# Editing a nanobody against an antibiotic biosynthesis monooxygenase

A helical tyrosine, ringed by nanobody side chains, is the most distinctive residue of this site on an antibiotic biosynthesis monooxygenase from Actinomycetota. Around it lie hydrophobic and basic residues, also on helices, and an acidic loop. All structures and binding effects described here are computed rather than measured, and may be mistaken.

Target sequence: MLVVTRYVVPAEEADDFSGLAAAALEALTARPGCTAGWVGRAVDDATLWTLTTTWTNVGAYRRALSAYDVKVRAVPLMYRAVDEATAYEPIVTWSPGSGTQNHEPARSVDADAAHPGE

Starting nanobody (VHH): QVQLQESGGGLVQPGGSLRLSCAASGFVDTLDALYWVRQAPGEGREWVSVIFRDDDFTYYADSVKGRFTIARDNVKNTLYLLMDSLKSDDTAVYYCAASEGLAFTLSEVEHWGQGTQVTVSS

Numbering is sequential along each chain and follows no antibody scheme. Initially, the binder's CDR2 lies against target Y68, K71, V72 and P76, while CDR3 runs from target R62 past that tyrosine, Y79, to the loop at D83–T86. Each mutant is made from the current lead, the best design up to that point.

## A103→I

Binder A103, in CDR3, hydrogen-bonds to target Y79 through its backbone. Binding-wise, the A103→I mutant is predicted to be essentially unchanged, and alanine stays. Isoleucine keeps the bond, which probably depends little on the side chain. Binder S107 loses its hydrogen bonds to target D83, without evident net cost.

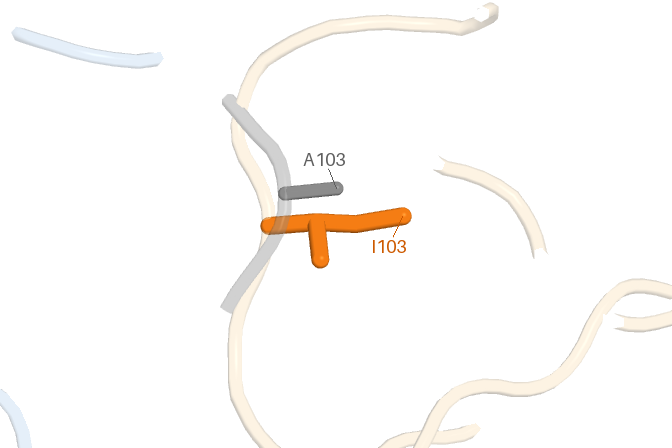
A103→I, with no target residue near enough to draw; close-ups show old side chains in gray, new ones in orange and target residues in blue. Each close-up shows one of several predicted models, with close polar atoms joined by dashes; some don't hold up in repeat predictions, and the text doesn't count them.

## F57→Q

In CDR2, F57 rests against target Y68, K71 and V72. As a variant of the current lead, F57→Q is a far weaker binder in the prediction and is discarded. No reliable bound arrangement emerges, so new contacts cannot be assigned. A flexible, polar glutamine presumably cannot replace the ring's broad nonpolar face.

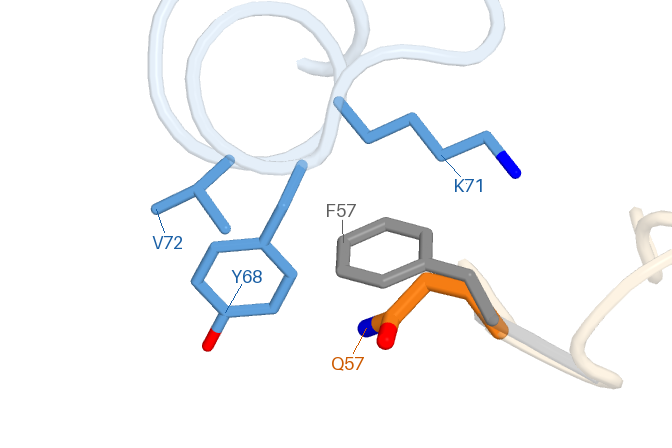
F57→Q beside target Y68, K71 and V72.

## D55→G + F104→H

Binder D55 forms a salt bridge from CDR2 to target K71, while F104 in CDR3 sits among target L65, V75, M78 and Y79. This mutant, set against the current lead, is expected to bind far more weakly and is dropped. It cannot be placed on the target with confidence. Losing the charge pair or putting a more polar ring in a hydrophobic patch could each be responsible.

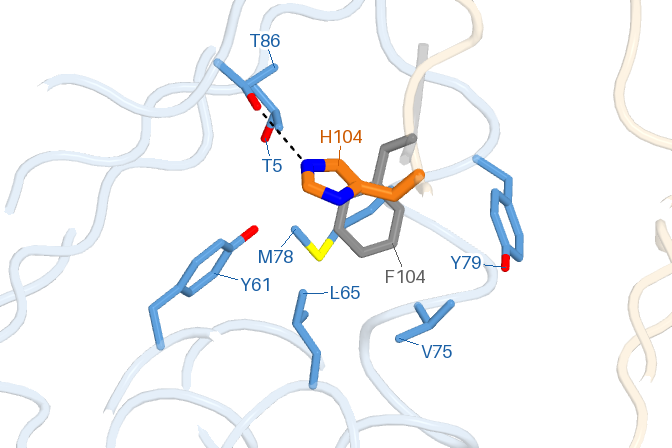
F104→H among target residues including L65, V75, M78 and Y79.

## D54→S

Binder D54 also forms a salt bridge with target K71. Predicted binding is about the same with D54→S, so the current lead stands. Serine only grazes the lysine. This bridge appears dispensable, perhaps because the binder's neighbouring D55 still supplies a countercharge.

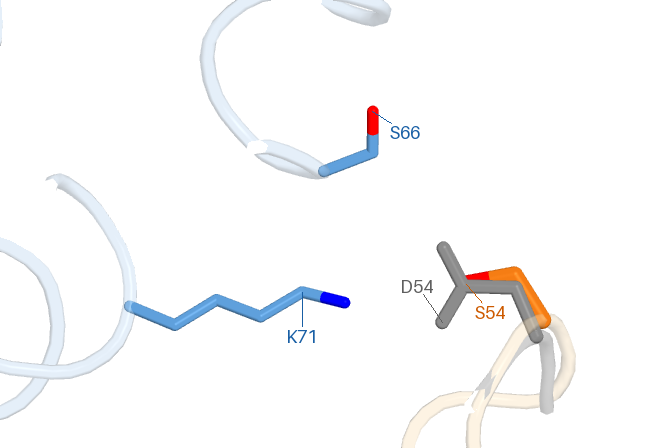
D54→S with target S66 and K71.

## L106→P

In CDR3, L106 uses its backbone to hydrogen-bond to target D83. As a variant of the current lead, L106→P is predicted to be a stronger binder and is carried forward.

Proline gives up that bond and lies against D83, which gains a salt bridge with binder framework residue R45. Binder S107 and E108 gain packing against target E84 and A85 respectively, although F57 loses contact with target Y68. Proline's ring restricts the backbone and may hold CDR3 in a shape that suits the target loop.

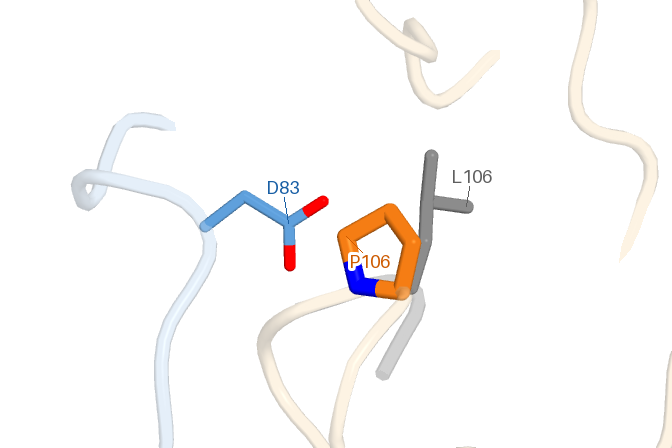
L106→P next to target D83.

## E108→Y

Binder E108, in CDR3, contacts target A85 and T86 and hydrogen-bonds to both the backbone and side chain of T86. The E108→Y mutant, set against the current lead, is computed to bind more weakly and is rejected. Tyrosine lies against target E84 and A85 but makes neither bond, and the bridge from binder R45 to target D83 disappears. Aromatic packing seems a poor exchange for the carboxylate's hydrogen bonds.

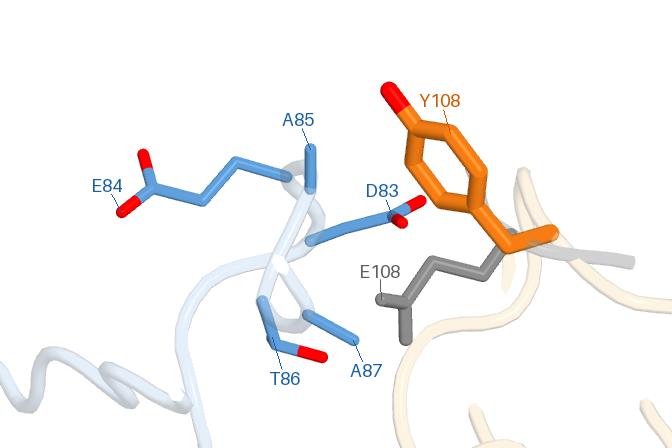
E108→Y along target residues D83 to A87.

## Y59→R + T105→S

Y59 in CDR2 leans on target P76 and Y79. T105 in CDR3 contacts target D83 and E84 and hydrogen-bonds to the E84 backbone. Binding-wise, the mutant is predicted to be severely impaired, and neither edit is kept.

Arginine reaches P76 but not Y79, whereas serine preserves threonine's contacts and adds a hydrogen bond to D83. Lost aromatic packing against Y79 is therefore the likelier cause, though the two edits are not separated.

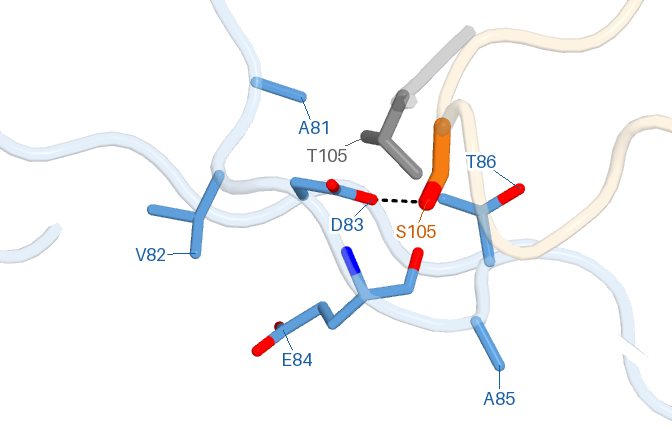
T105→S along target residues A81 to T86.

## E100→D

In the current lead, CDR3 residue E100 only brushes target R62. E100→D is modelled as an equally effective binder and is not adopted. The shorter aspartate makes no persistent contact with the target, which suggests that glutamate contributes little here.

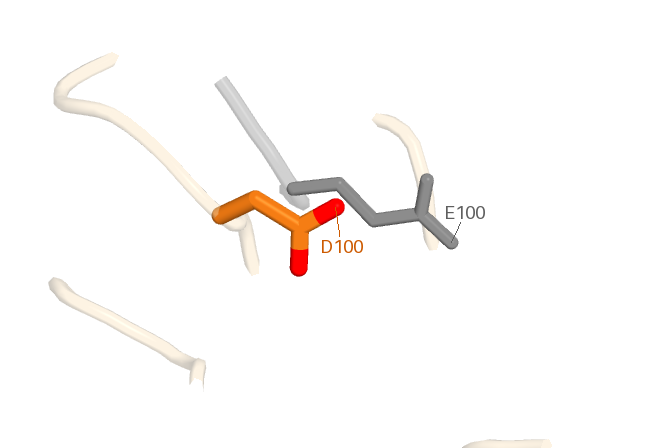
E100→D, with no target residue close enough to appear.

## F57→D + F104→I

Binder F57 now rests on target K71, and binder F104 still meets target L65, V75, M78 and Y79. Set against the current lead, this mutant is a weaker predicted binder and is put aside. Aspartate scarcely reaches target Y68 and K71, while isoleucine retains only L65 and M78. Both edits shrink the nonpolar contact surface, a plausible cause that cannot be apportioned between them.

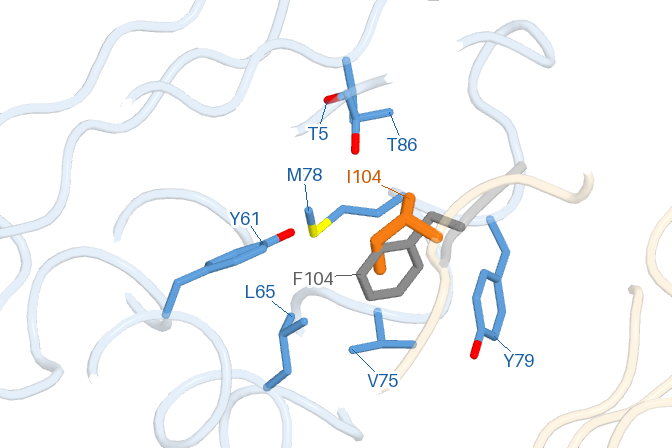
F104→I with target residues including L65, V75, M78 and Y79.

## G101→H

G101 in CDR3 has no side chain and makes only marginal contact with target R62. Binding-wise, the G101→H mutant is improved in the prediction, and it becomes the current lead, retaining P106. Histidine both packs against R62 and hydrogen-bonds to it. A neutral imidazole offers arginine a flat face and an acceptor nitrogen, probably making use of space that glycine leaves empty.

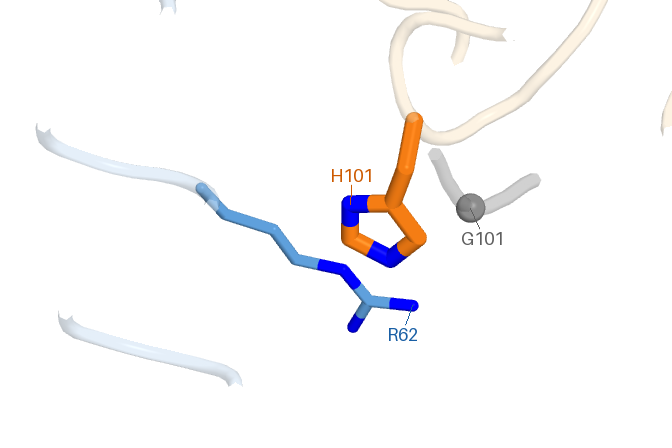
G101→H beside target R62.

## S107→R

Binder S107, in CDR3, hydrogen-bonds to target D83 through both backbone and side chain, and touches target E84. As a variant of the current lead, S107→R is expected to bind about equally well, so serine remains. Arginine keeps the backbone bond and the E84 contact but forms no salt bridge with either acid. A new bond from binder E108 to the target A87 backbone may offset the lost hydroxyl bond.

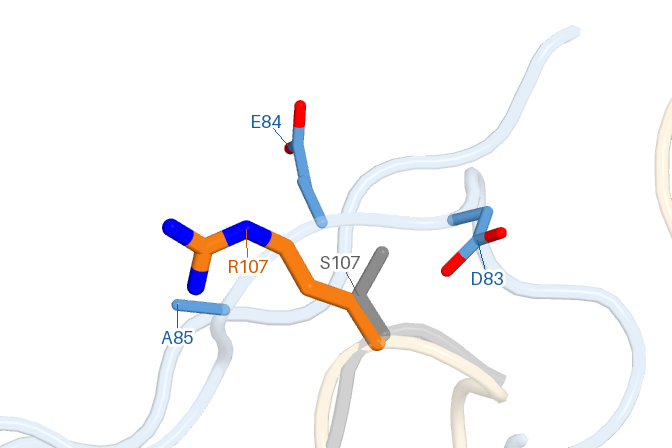
S107→R with target D83, E84 and A85.

## E108→L

Leucine replaces binder E108, which lies against target A85 and T86 and hydrogen-bonds to the latter. This mutant, set against the current lead, is predicted to bind far more weakly and is discarded. Leucine hardly meets T86, and binder S107 loses its packing with target E84. The likely difficulty is that a hydrocarbon side chain cannot accept the hydrogen bonds this loop offers.

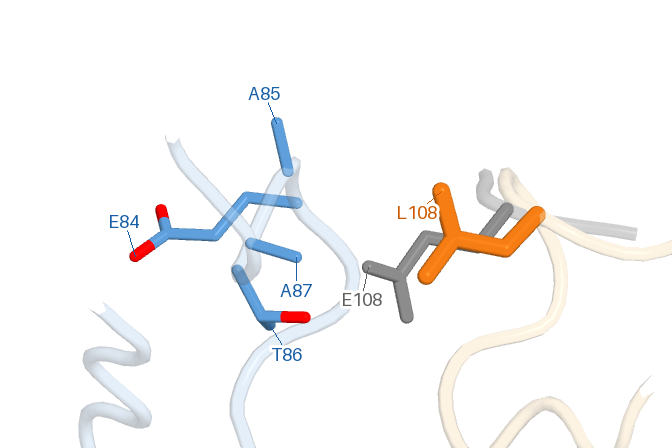
E108→L near target E84, A85, T86 and A87.

## E108→N

The same binder glutamate, partner to target T86, becomes a polar but uncharged asparagine. Computed binding is greatly impaired with E108→N, and glutamate is retained. Asparagine bonds to the backbone of target E84 instead of T86. Polarity alone thus seems insufficient, and glutamate's reach, its charge or both probably matter.

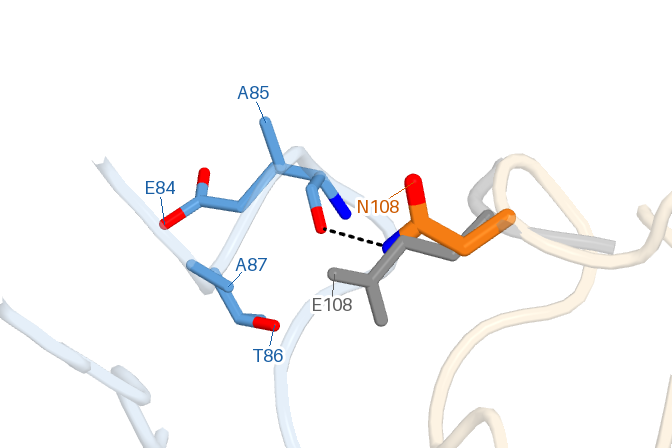
E108→N near target residues E84 to A87.

## L102→E + A103→V

In CDR3, L102 contacts target L65, and the A103 backbone bonds to target Y79. As a variant of the current lead, L102→E + A103→V is a stronger predicted binder, and both edits are carried forward alongside H101 and P106.

Glutamate trades L65 for Y79, packing against it and adding a hydrogen bond. Valine preserves the backbone bond, while binder F52 loses its packing with target K71. A carboxylate is a good partner for a tyrosine hydroxyl and may explain the gain, but neither edit is tested alone.

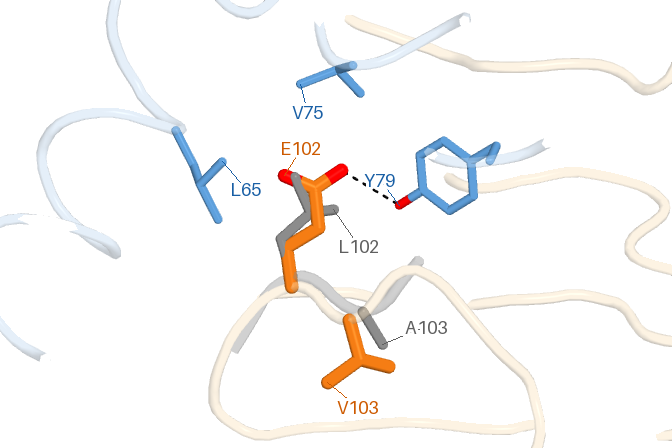
L102→E + A103→V with target L65, V75 and Y79.

## V103→I + F104→S

Binder V103 makes the backbone bond to target Y79, and F104 covers target L65, V75, M78 and Y79. The mutant, set against the current lead, is modelled as a far weaker binder and is dropped.

Serine makes only a hydrogen bond to the M78 backbone, isoleucine merely skims L65 and Y79, and binder E102 shifts from Y79 to L65. Since isoleucine at 103 is tolerated in the starting design, removal of the phenyl ring is the likelier cause, although the background differs.

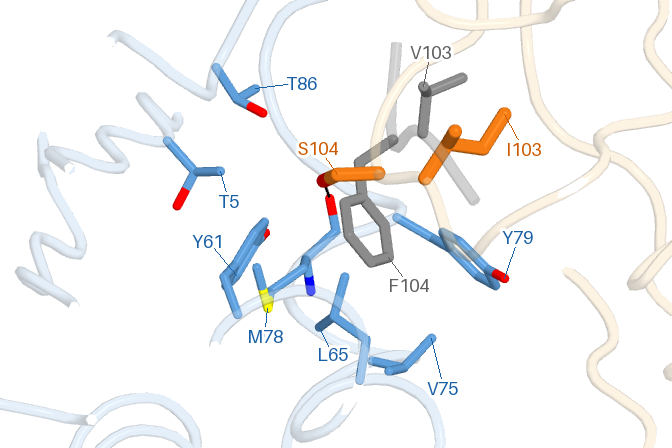
V103→I + F104→S among target residues including L65, V75, M78 and Y79.

## F57→Y

In the current lead, binder F57 again contacts target Y68, K71 and V72. Binding-wise, the F57→Y mutant is predicted to be about unchanged, and phenylalanine stays. Tyrosine rests on target K71 and V75 and hydrogen-bonds to the K71 backbone. Taken with the glutamine result, this suggests that the aromatic ring matters and that a hydroxyl brings no net benefit.

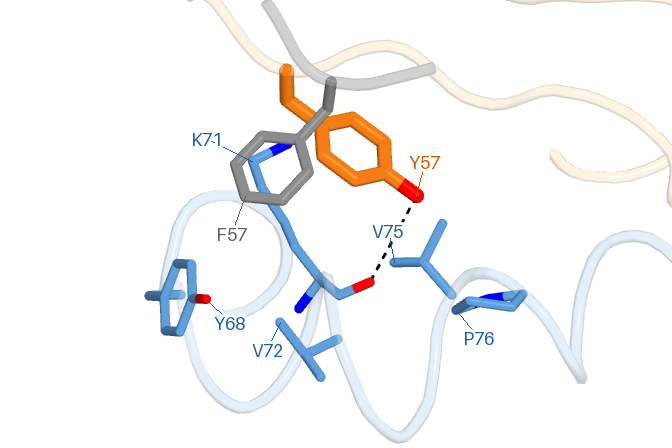
F57→Y with target Y68, K71, V72, V75 and P76.

## F52→D + P106→R

F52 in CDR2 now has only glancing contact with target K71 and Y79, while binder P106 sits against target D83. As a variant of the current lead, F52→D + P106→R is expected to be a far weaker binder and is rejected.

Both new residues nevertheless form salt bridges, aspartate with K71 and arginine with D83. However, binder V103 loses its bond to target Y79, and S107 its packing with target E84. The charge pairs may fail to repay the loss of proline's rigidity or phenylalanine's bulk, and either edit could dominate.

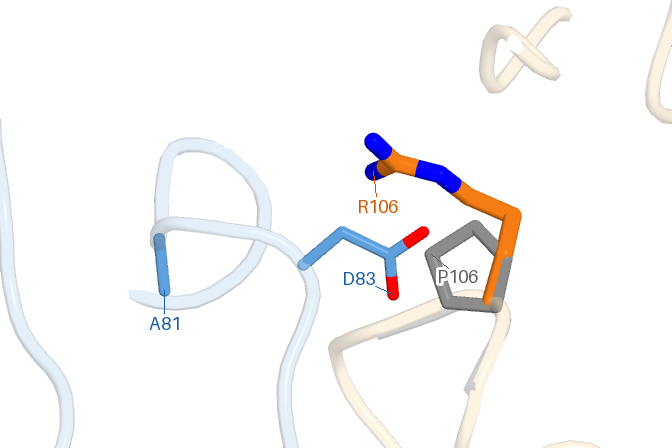
P106→R with target A81 and D83.

## T105→V

Binder T105 packs against target D83 and E84 and bonds to the E84 backbone. The T105→V mutant, set against the current lead, is a weaker predicted binder and is not kept.

Valine contacts target A81, D83 and T86 but makes no hydrogen bond. Binder V103 also loses its bond to target Y79, and binder S107 and E108 lose some packing on the loop. Because valine nearly matches threonine in shape, the hydroxyl probably helps align CDR3 with the target.

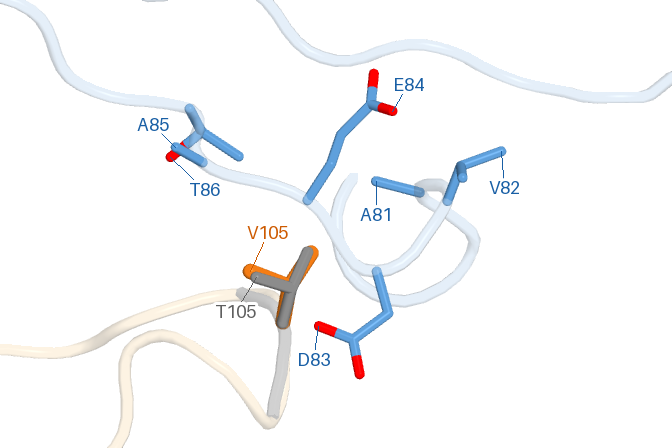
T105→V along target residues A81 to T86.

## The resulting design

The best design overall carries G101→H + L102→E + A103→V + L106→P, all in CDR3. It is predicted to bind far better than the starting nanobody, and its interface is modelled with confidence.

Final sequence: QVQLQESGGGLVQPGGSLRLSCAASGFVDTLDALYWVRQAPGEGREWVSVIFRDDDFTYYADSVKGRFTIARDNVKNTLYLLMDSLKSDDTAVYYCAASEHEVFTPSEVEHWGQGTQVTVSS

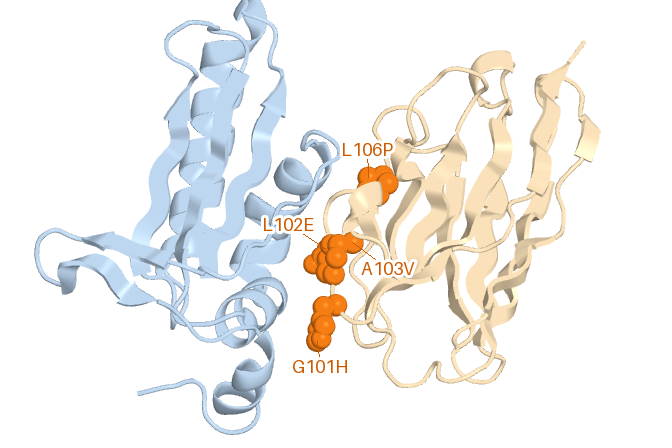
The whole final complex, with the target in pale blue, the binder in pale orange and side chains that differ from the start as orange spheres.

## What the target asks of a binder

Against the target's helices, the predictions favor aromatic binder residues: phenylalanine or tyrosine at 57 beside target K71 and, on the evidence of paired edits, F104 in the hydrophobic patch and Y59 against target P76 and Y79. Binder Y35, W47 and V50 also surround Y79 but are untested. Nearby, the favored design offers histidine at 101 to target R62, glutamate at 102 with valine at 103 to target Y79, and aspartate at 55 to target K71.

Along the acidic loop, the predictions favor shape and well-placed hydrogen bonds, supplied by a hydroxyl at binder position 105, proline at 106 and glutamate at 108. Binder positions 54, 100 and 107 tolerate the substitutions tried. The predictions argue against replacing the contacting aromatic rings with small or strongly polar side chains, giving up the hydrogen bonds to target E84 and T86, or assuming that an added salt bridge will strengthen binding.